A helical minibinder against a Sphingobacterium DUF3471 protein

The target was a DUF3471 domain-containing protein from Sphingobacterium. Its site spanned strands and loops, with aromatic and aliphatic side chains set among charged ones.

Target sequence: MIQYIKPSGSSKAIRQFCTATYGLLVGACCLFSSIDTFAQTAPKDASQQQQLVPLKSFQGYYQLPNKVAFIAFEEQDNNLYATQLWDQKKRYRLVRKDDTHFESKNEGYSIEFLKNSSGDFSQTKILGRIICERVPFDPNKIASLTTSQLKQLAGTYLKVNDYNFKIQIDPSSTGLTLTQLWDNITILFTPRSEFFFLNDDGTFPLTFSVANGKIEQMQCFENDVWIKTDQ

Starting 80-residue minibinder: MKEEAKEFLLMLEVLFYILKSMVKKAKSPQADFSLYFAERELPRLKEELDAVPEDDRKPAQEAIDNVEKAIEEIRRRRRR

This is the structural model for those sequences.
């Protein structure tokens, strides 16, 4: 359970993110996990509530670095809930610590919402280290893609660092097939967005990347990269 | 349990879930990709175990052992 979870290709990057954002997050965690945060969330003072980011601003889906796991955030009845979208789909009510910091009370998962340079919430940081990217799609909802969208992804991809391993991506009636060219065995995938696909049980992700206006590569898990051959 | 250990265990939970789903599909090509991923990350995680606080190392080691058992079960079924 090991290579992908904590140190997966990004263990130094995870430490660097923790260090690079530690000044922000430690300040936020240390300052905002203080006793003051509970007093600030009391609903008796409407002016204090007006200063807080509305809970609906945090809603959406956030992808873990392994590309497989997602956390959904939902506002319901003036509470924020986190749902893990894998396995048993555990759901947690979050206690607000300050404007952008939350904690699951019984589990102790610290959660911080982070803005991009445009001022939109684009990331969450879980347990002070796990950076999850906001995605504009529901990973449980199959997307509808055109034949042209599927065809642009099709082609032969070579395993980075071992070009003897080749896969073929082809359109199918339900999305894409991946064929291992060394044994001709296939895997079926359904689209969840234009560039993100999952297999039938949602445990095997395909993420396609565009560079210079072209599909350049596909990634299976965090560190399993395949380079598209000449189009 | 300290945050570092919770992080370690959360990521191991997801990895174990991936591998557990592959036991039923051990001969499938999905298992090739899942094994490749797990086998690259396992040595790195074992090196990181010493960074888990001492009081939490037992549950962390048990999580590693469960991943190793899942990998071995997938390999065993592929040989059949």
């Amino acid at each position: 359970m090991i290579q992908y979870i904590k140190p997966s290709g990004s263990s130094k990057a995870i430490r660097q993110f923790c260090t690079a954002t530690y000044g922000l997050l430690v300040g936020a965690c240390c300052l905002f996990s203080s006793i003051d945060t509970f007093a600030q969330t009391a609903p008796k003072d409407a002016s204090q509530q007006q200063q807080l980011v509305p809970l609906k601003s945090f809603q959406g889906y956030y992808q873990l670095p392994n590309k497989v796991a997602f956390i959904a955030f939902e506002e319901q009845d003036n509470n924020l809930y986190a749902t893990q979208l894998w396995d048993q789909k555990k759901r947690y009510r979050l206690v607000r610590k300050d404007d952008t910091h939350f904690e699951s009370k019984n589990e102790g998962y610290s959660i911080e919402f982070l803005k991009n340079s445009s001022g939109d919430f684009s990331q969450t940081k879980i347990l002070g280290r796990i950076i999850c990217e906001r995605v504009p799609f529901d990973p449980n909802k199959i997307a509808s893609l055109t034949t042209s969208q599927l065809k642009q992804l099709a082609g032969t991809y070579l395993k980075v660092n071992d070009y003897n391993f080749k896969i073929q991506i082809d359109p199918s009636s339900t999305g894409l097939t991946l064929t291992q060219l060394w044994d001709n065995i296939t895997i079926l995938f359904t689209p969840r967005s234009e560039f993100f696909f999952l297999n039938d049980d949602g445990t095997f992700p395909l993420t396609f990347s565009v560079a210079n206006g072209k599909i350049e590569q596909m990634q299976c898990f965090e560190n399993d990269v395949w380079i598209k051959t000449d189009q | 349990m300290k945050e570092e250990a919770k992080e370690f265990l959360l990521m191991l939970e997801v990895l174990f879930y991936i591998l557990k789903s592959m036991v039923k599909k051990a001969k499938s090509p999905q298992a090739d990709f899942s094994l490749y991923f797990a086998e690259r990350e396992l040595p790195r995680l074992k090196e990181e175990l010493d960074a888990v606080p001492e009081d939490d190392r037992k549950p962390a080691q048990e999580a590693i052992d469960n991943v190793e058992k899942a990998i071995e079960e997938i390999r065993r079924r592929r040989r059949r």

Every effect described here rests on a structure prediction model's assessment of the interface, so structures and outcomes alike were computed rather than measured.

At the start, the binder's first helix ran from target L127, R129 and I130 past W86 to T203. The following loop met target D200 and D201, and the second helix covered target I187, F204, F221 and W226. Each trial mutated the working design, the best found so far, and was compared with it.

Trial 1, L10V+L15H, was predicted to be severely damaging. In the first helix, L10 had rested against target W86, while L15 had no lasting contact. The variant could not be placed reliably on the target. Valine may have been too short to cover the tryptophan, or polar histidine may have disturbed the binder's own packing.

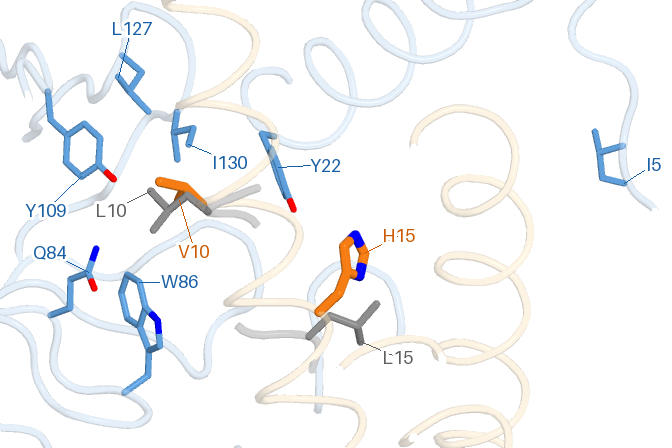
L10V+L15H near target W86, Y109 and I130, with old side chains gray, new ones orange and target residues blue. Dashes in these pictures mark polar contacts in a single prediction; the description keeps to bonds found in a majority of the models.

Trial 2, E3I+K25N, came out far behind in the prediction. Binder E3 had hydrogen-bonded to target S110, and K25 in the loop had formed salt bridges with target D200 and D201. No dependable pose emerged, but isoleucine's side chain cannot hydrogen-bond and asparagine has no charge to offer the acidic pair, so either change could have contributed.

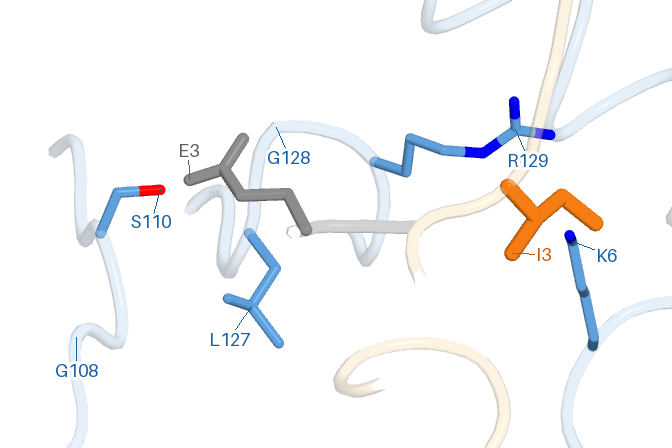
E3I near target S110 and L127, with the variant laid onto the earlier pose.

In trial 3, E7S was predicted to be strongly advantageous and entered the working design. Serine kept this first-helix position against target L127, R129 and I130, although the salt bridge to R129 disappeared. Binder K6 gained a hydrogen bond to the backbone of target G108, and binder L10 reached target I130. The smaller side chain probably let the helix settle more snugly, outweighing the lost charge pair.

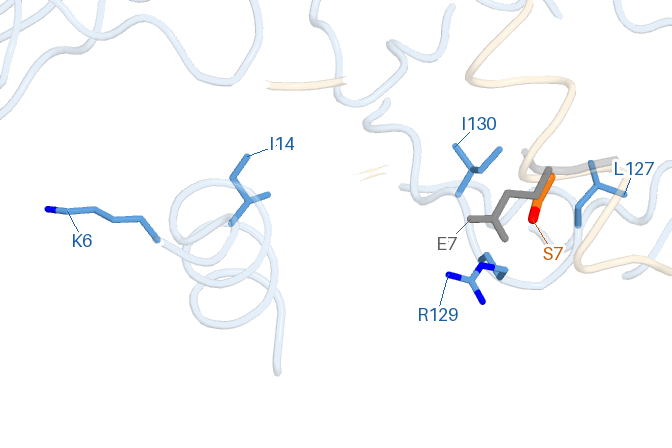
E7S beside target L127, R129 and I130.

E48K, in trial 4, came out behind in the prediction. From the second helix, E48 had formed a salt bridge with target R129, whereas lysine found no steady partner. Binder E4 paired with that arginine instead, apparently without making up for the charge reversal.

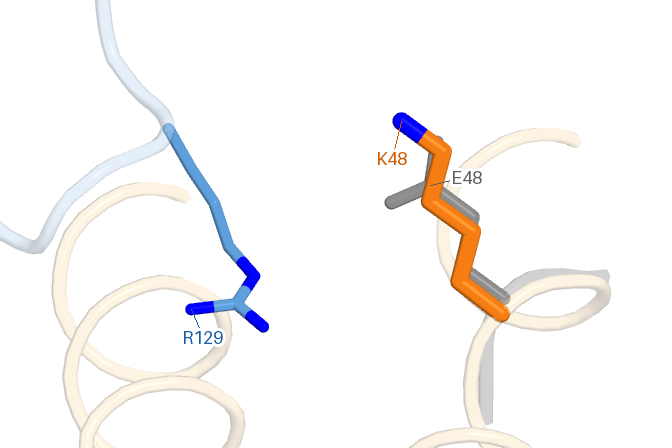
E48K and target R129.

Trial 5, E3S+D32T+F33Y, was predicted to be damaging. S3 lost the hydrogen bond to target S110, and T32 gave up a marginal contact with target Q180. In the second helix, Y33 hydrogen-bonded to target D224 and W226 but left L178, Q180 and I187, which phenylalanine had covered. The hydroxyl may have drawn the ring from a better seat, though its effect was not isolated.

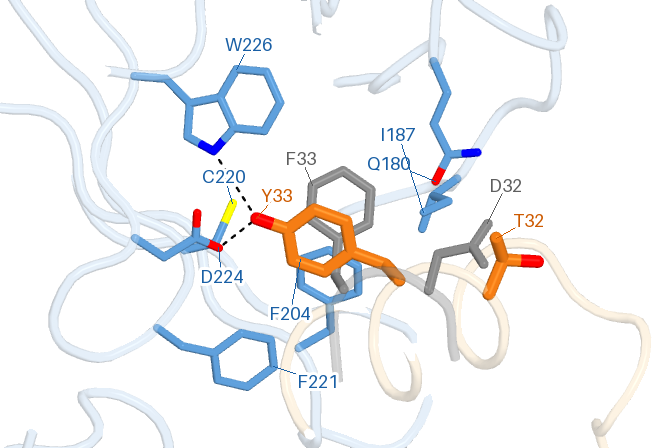
D32T+F33Y among target Q180, I187, F204, D224 and W226.

In trial 6, S21K was predicted to be tolerated, with no clear gain, and was not kept. Late in the first helix, lysine replaced serine's hydrogen bond to target T203 with simple packing, suggesting that this bond was dispensable.

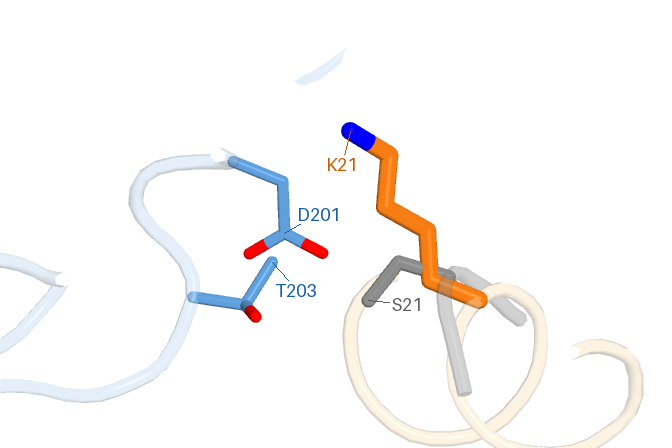
S21K near target D201 and T203.

Trial 7 combined I18L+F37V and came out far behind in the prediction. In the first helix, L18 stayed on target V68 but exchanged F221 for T203. In the second, V37 retained target F221 but lost N66. The binder shifted, and its K20 lost a salt bridge to target D87. Removing the broad aromatic ring was a plausible cause, although the pair could not establish that.

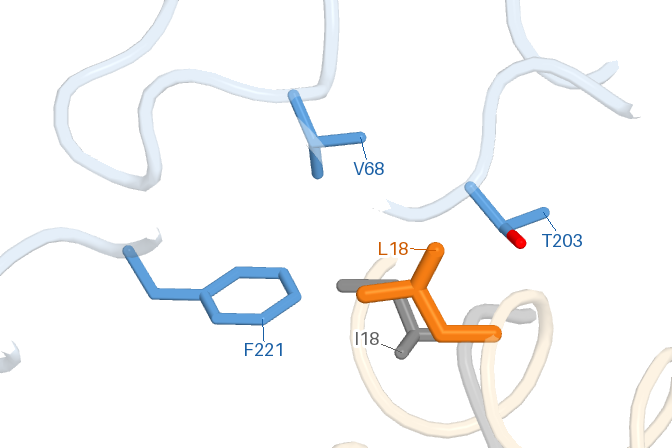
I18L with target V68, T203 and F221.

S7L+R40S, in trial 8, was predicted to be damaging. Leucine met the same target residues as serine, L127, R129 and I130, while binder position 40 only grazed the target before and after. The pose moved. A preference for a small residue at position 7 would fit both this result and E7S, but R40S may have shared the cost.

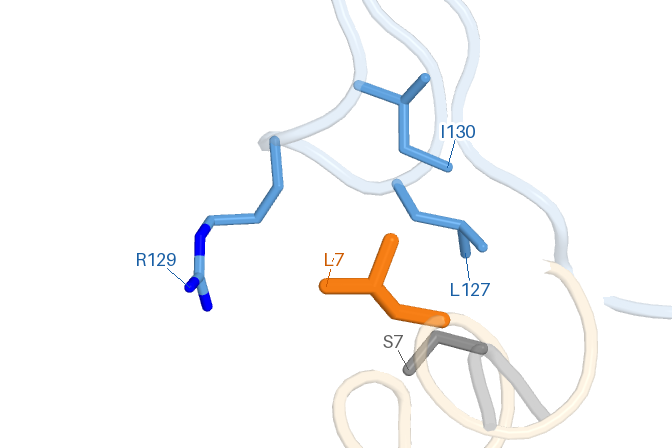
S7L beside target L127, R129 and I130.

In trial 9, R44W came out far behind in the prediction. This second-helix arginine had no regular partner, whereas tryptophan lay against target S11, I14 and R15, outside the main site. The binder moved, separating its I18, F33 and Y36 from target F221, W226 and D224, respectively. The new contacts seem to have come at the expense of more useful ones.

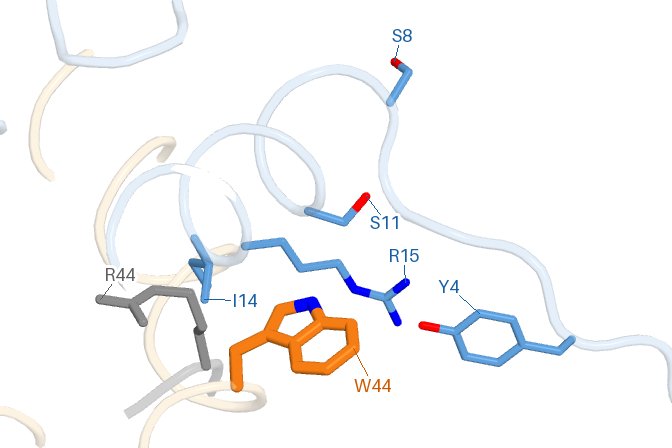
R44W near target S11, I14 and R15.

Trial 10, Y17W+F37Y, came out ahead in the prediction, and both mutations joined the working design. In the first helix, W17 preserved contacts with target W86, D87 and T203 and added V68, consistent with its larger ring system. Y37 stayed on target F221 and hydrogen-bonded to target E222. Each extended an existing aromatic contact, and either could have supplied the gain.

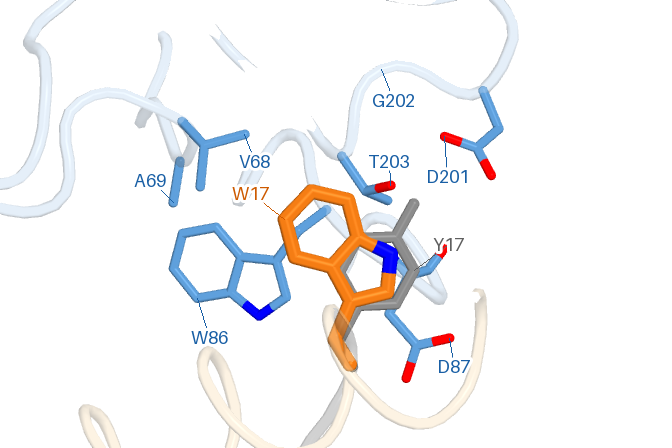
Y17W among target V68, W86, D87 and T203.

For trial 11, E3M+V14A was predicted to be damaging. Methionine still touched target L127 but lost the bond to S110. Binder V14 had nestled against target A69 and W86, whereas alanine only brushed N66 and W86. Neighbouring binder E13 also lost its bonds to target W86 and K90. Alanine may have left this nonpolar patch underfilled.

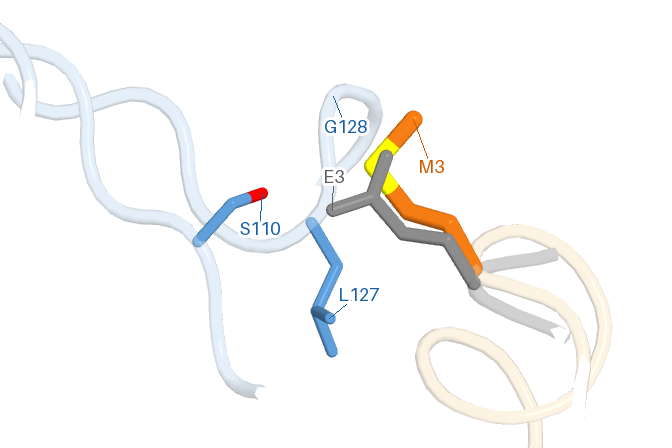
E3M near target S110, L127 and G128.

Trial 12, Q30K+F33D+Y36E, came out far behind in the prediction. Along the second helix, K30 loosened glutamine's packing against target I187 and F204. D33 put a charge in the largely hydrophobic surroundings of the former ring, and although E36 paired with target K159, both new acids lay near target D224. The pose changed, plausibly through lost aromatic packing and charge repulsion together.

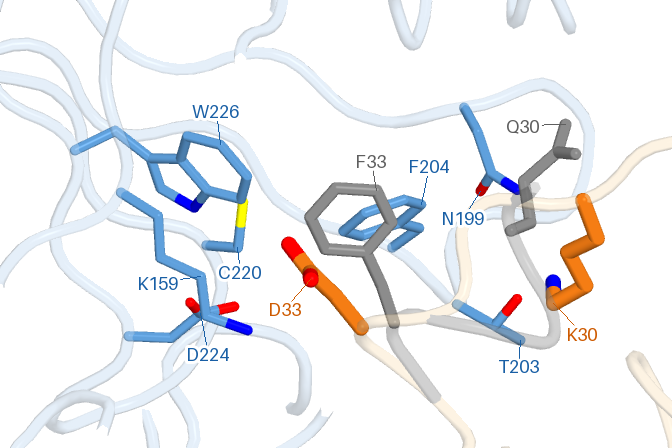
Q30K+F33D near target F204, D224 and W226, with the old binder laid onto the new pose.

In trial 13, E13S+I18L+K25R was predicted to be advantageous, and all three were carried forward. S13 kept the hydrogen bond to target W86 without the salt bridge to K90. L18 held target V68 and F221 while adding T203, and R25 preserved the salt bridges to target D200 and D201. No single mutation could be credited, but leucine's presence here pointed toward F37V as the likelier problem in trial 7.

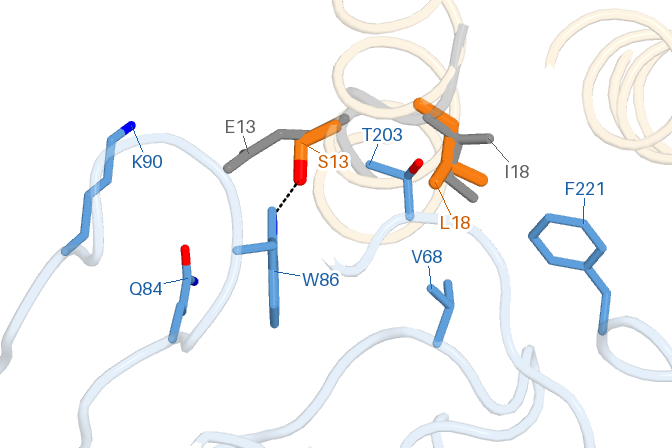
E13S+I18L with target V68, W86, K90, T203 and F221.

E3N+V23L, in trial 14, came out about level in the prediction and was not adopted. N3 stayed against target L127 without bonding to S110, and binder position 23 remained off the interface. Binder E4 lost its salt bridge to target R129, while binder S7 and Y37 gained hydrogen bonds to target R129 and E222, perhaps balancing the losses.

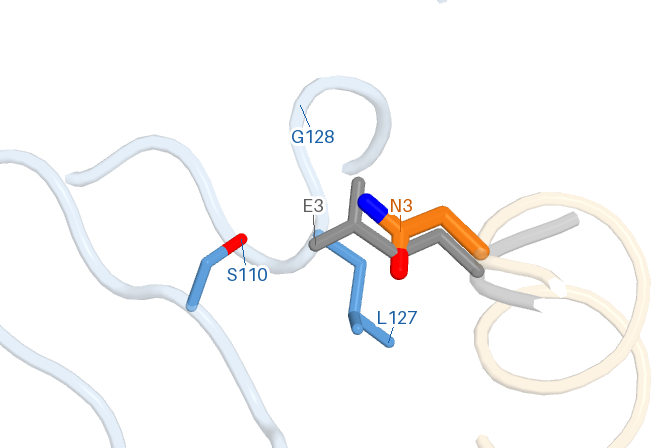
E3N near target S110, L127 and G128.

Trial 15, R80A, was predicted to be tolerated, leaving the working design unchanged. Neither side chain at the binder's C-terminus had a persistent target contact, which fitted the neutral result.

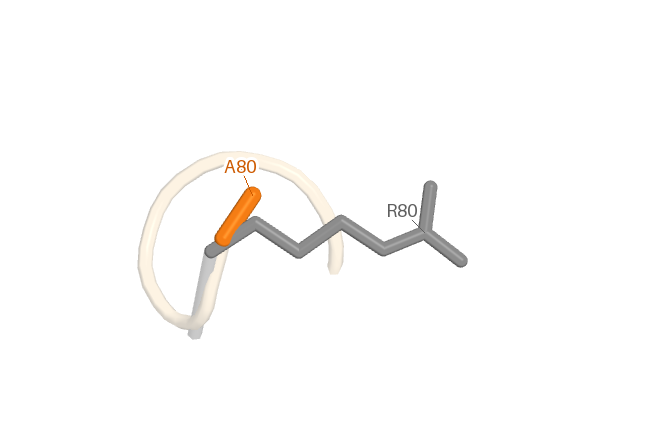
R80A, with the old binder laid onto the new pose and no target residue close enough to draw.

In trial 16, E3N+E4R came out roughly even in the prediction and was set aside. N3 again lacked the bond to target S110, and R4 replaced a salt bridge to target R129 with adjacent positive charges. Binder S7 gained a hydrogen bond to that arginine. Neither N-terminal glutamate appeared essential.

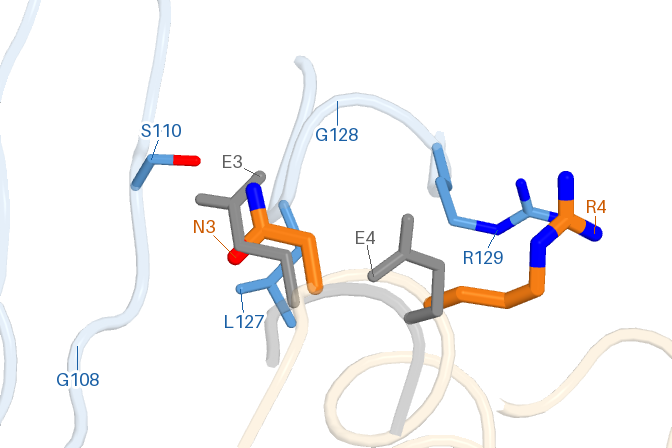
E3N+E4R near target S110, L127 and R129.

Trial 17, V14I+S28K, was predicted to be severely damaging. I14 still lay against target A69 and W86, and binder loop position 28 had no stable contact in either form. Yet the binder shifted, its L10 leaving target I130 and its S13 losing the bond to target W86. The extra bulk at position 14 may have crowded a close fit, though an indirect effect of K28 remained possible.

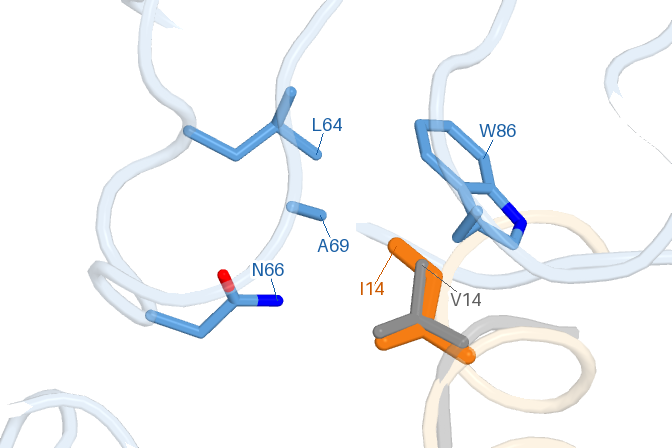
V14I near target A69 and W86, with the old binder laid onto the new pose.

Y37M, in trial 18, came out far behind in the prediction. Tyrosine had contacted target N66 and F221, and methionine retained only F221. As the pose moved, binder L18, F33 and Y36 parted from target F221, C220 and D224, respectively. Together with F37V, this suggested that a rigid aromatic ring here helped position both helices.

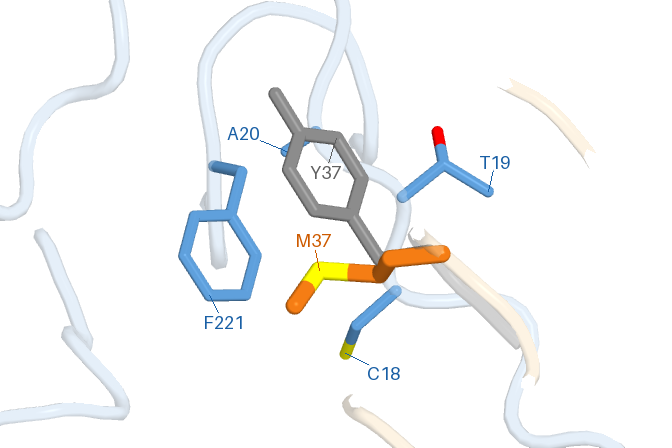
Y37M near target C18, T19, A20 and F221, with the old binder laid onto the new pose.

The best design overall was that of trial 13, carrying E7S+E13S+Y17W+I18L+K25R+F37Y. It came out far ahead of the start in the prediction, with a confidently modelled interface.

Final sequence: MKEEAKSFLLMLSVLFWLLKSMVKRAKSPQADFSLYYAERELPRLKEELDAVPEDDRKPAQEAIDNVEKAIEEIRRRRRR

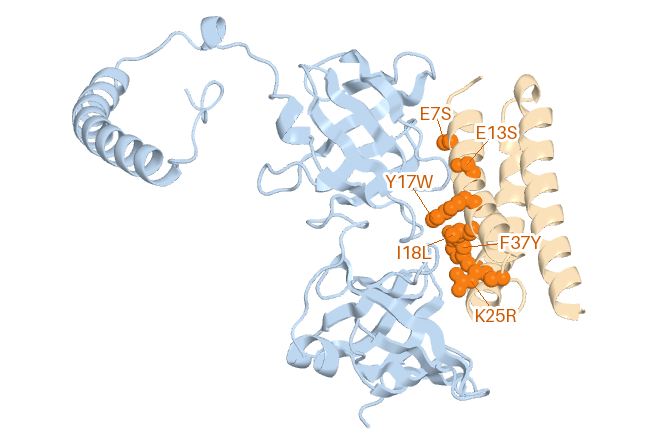
The final complex, with the target pale blue, the binder pale orange and side chains that differ from the start as orange spheres.

Along the binder's first helix, the predictions favored a small residue, serine, at position 7, facing target L127, R129 and I130. On the less certain evidence of combined mutations, they favored binder L10, S13, V14 and W17 around target W86, leucine at 18 against target V68 and F221, and a positive side chain at loop position 25 for target D200 and D201. On the second helix, they favored phenylalanine at 33 against target F204, C220 and W226, an aromatic ring at 37 against target F221, and glutamate over lysine at 48.

Binder positions 3, 4, 21, 23 and 80 accepted at least one substitution with little predicted change. The clearest things to avoid were removing the ring at 37 and placing tryptophan at 44. Combined mutations also argued against resizing V14 or setting acids at binder positions 33 and 36 beside target D224.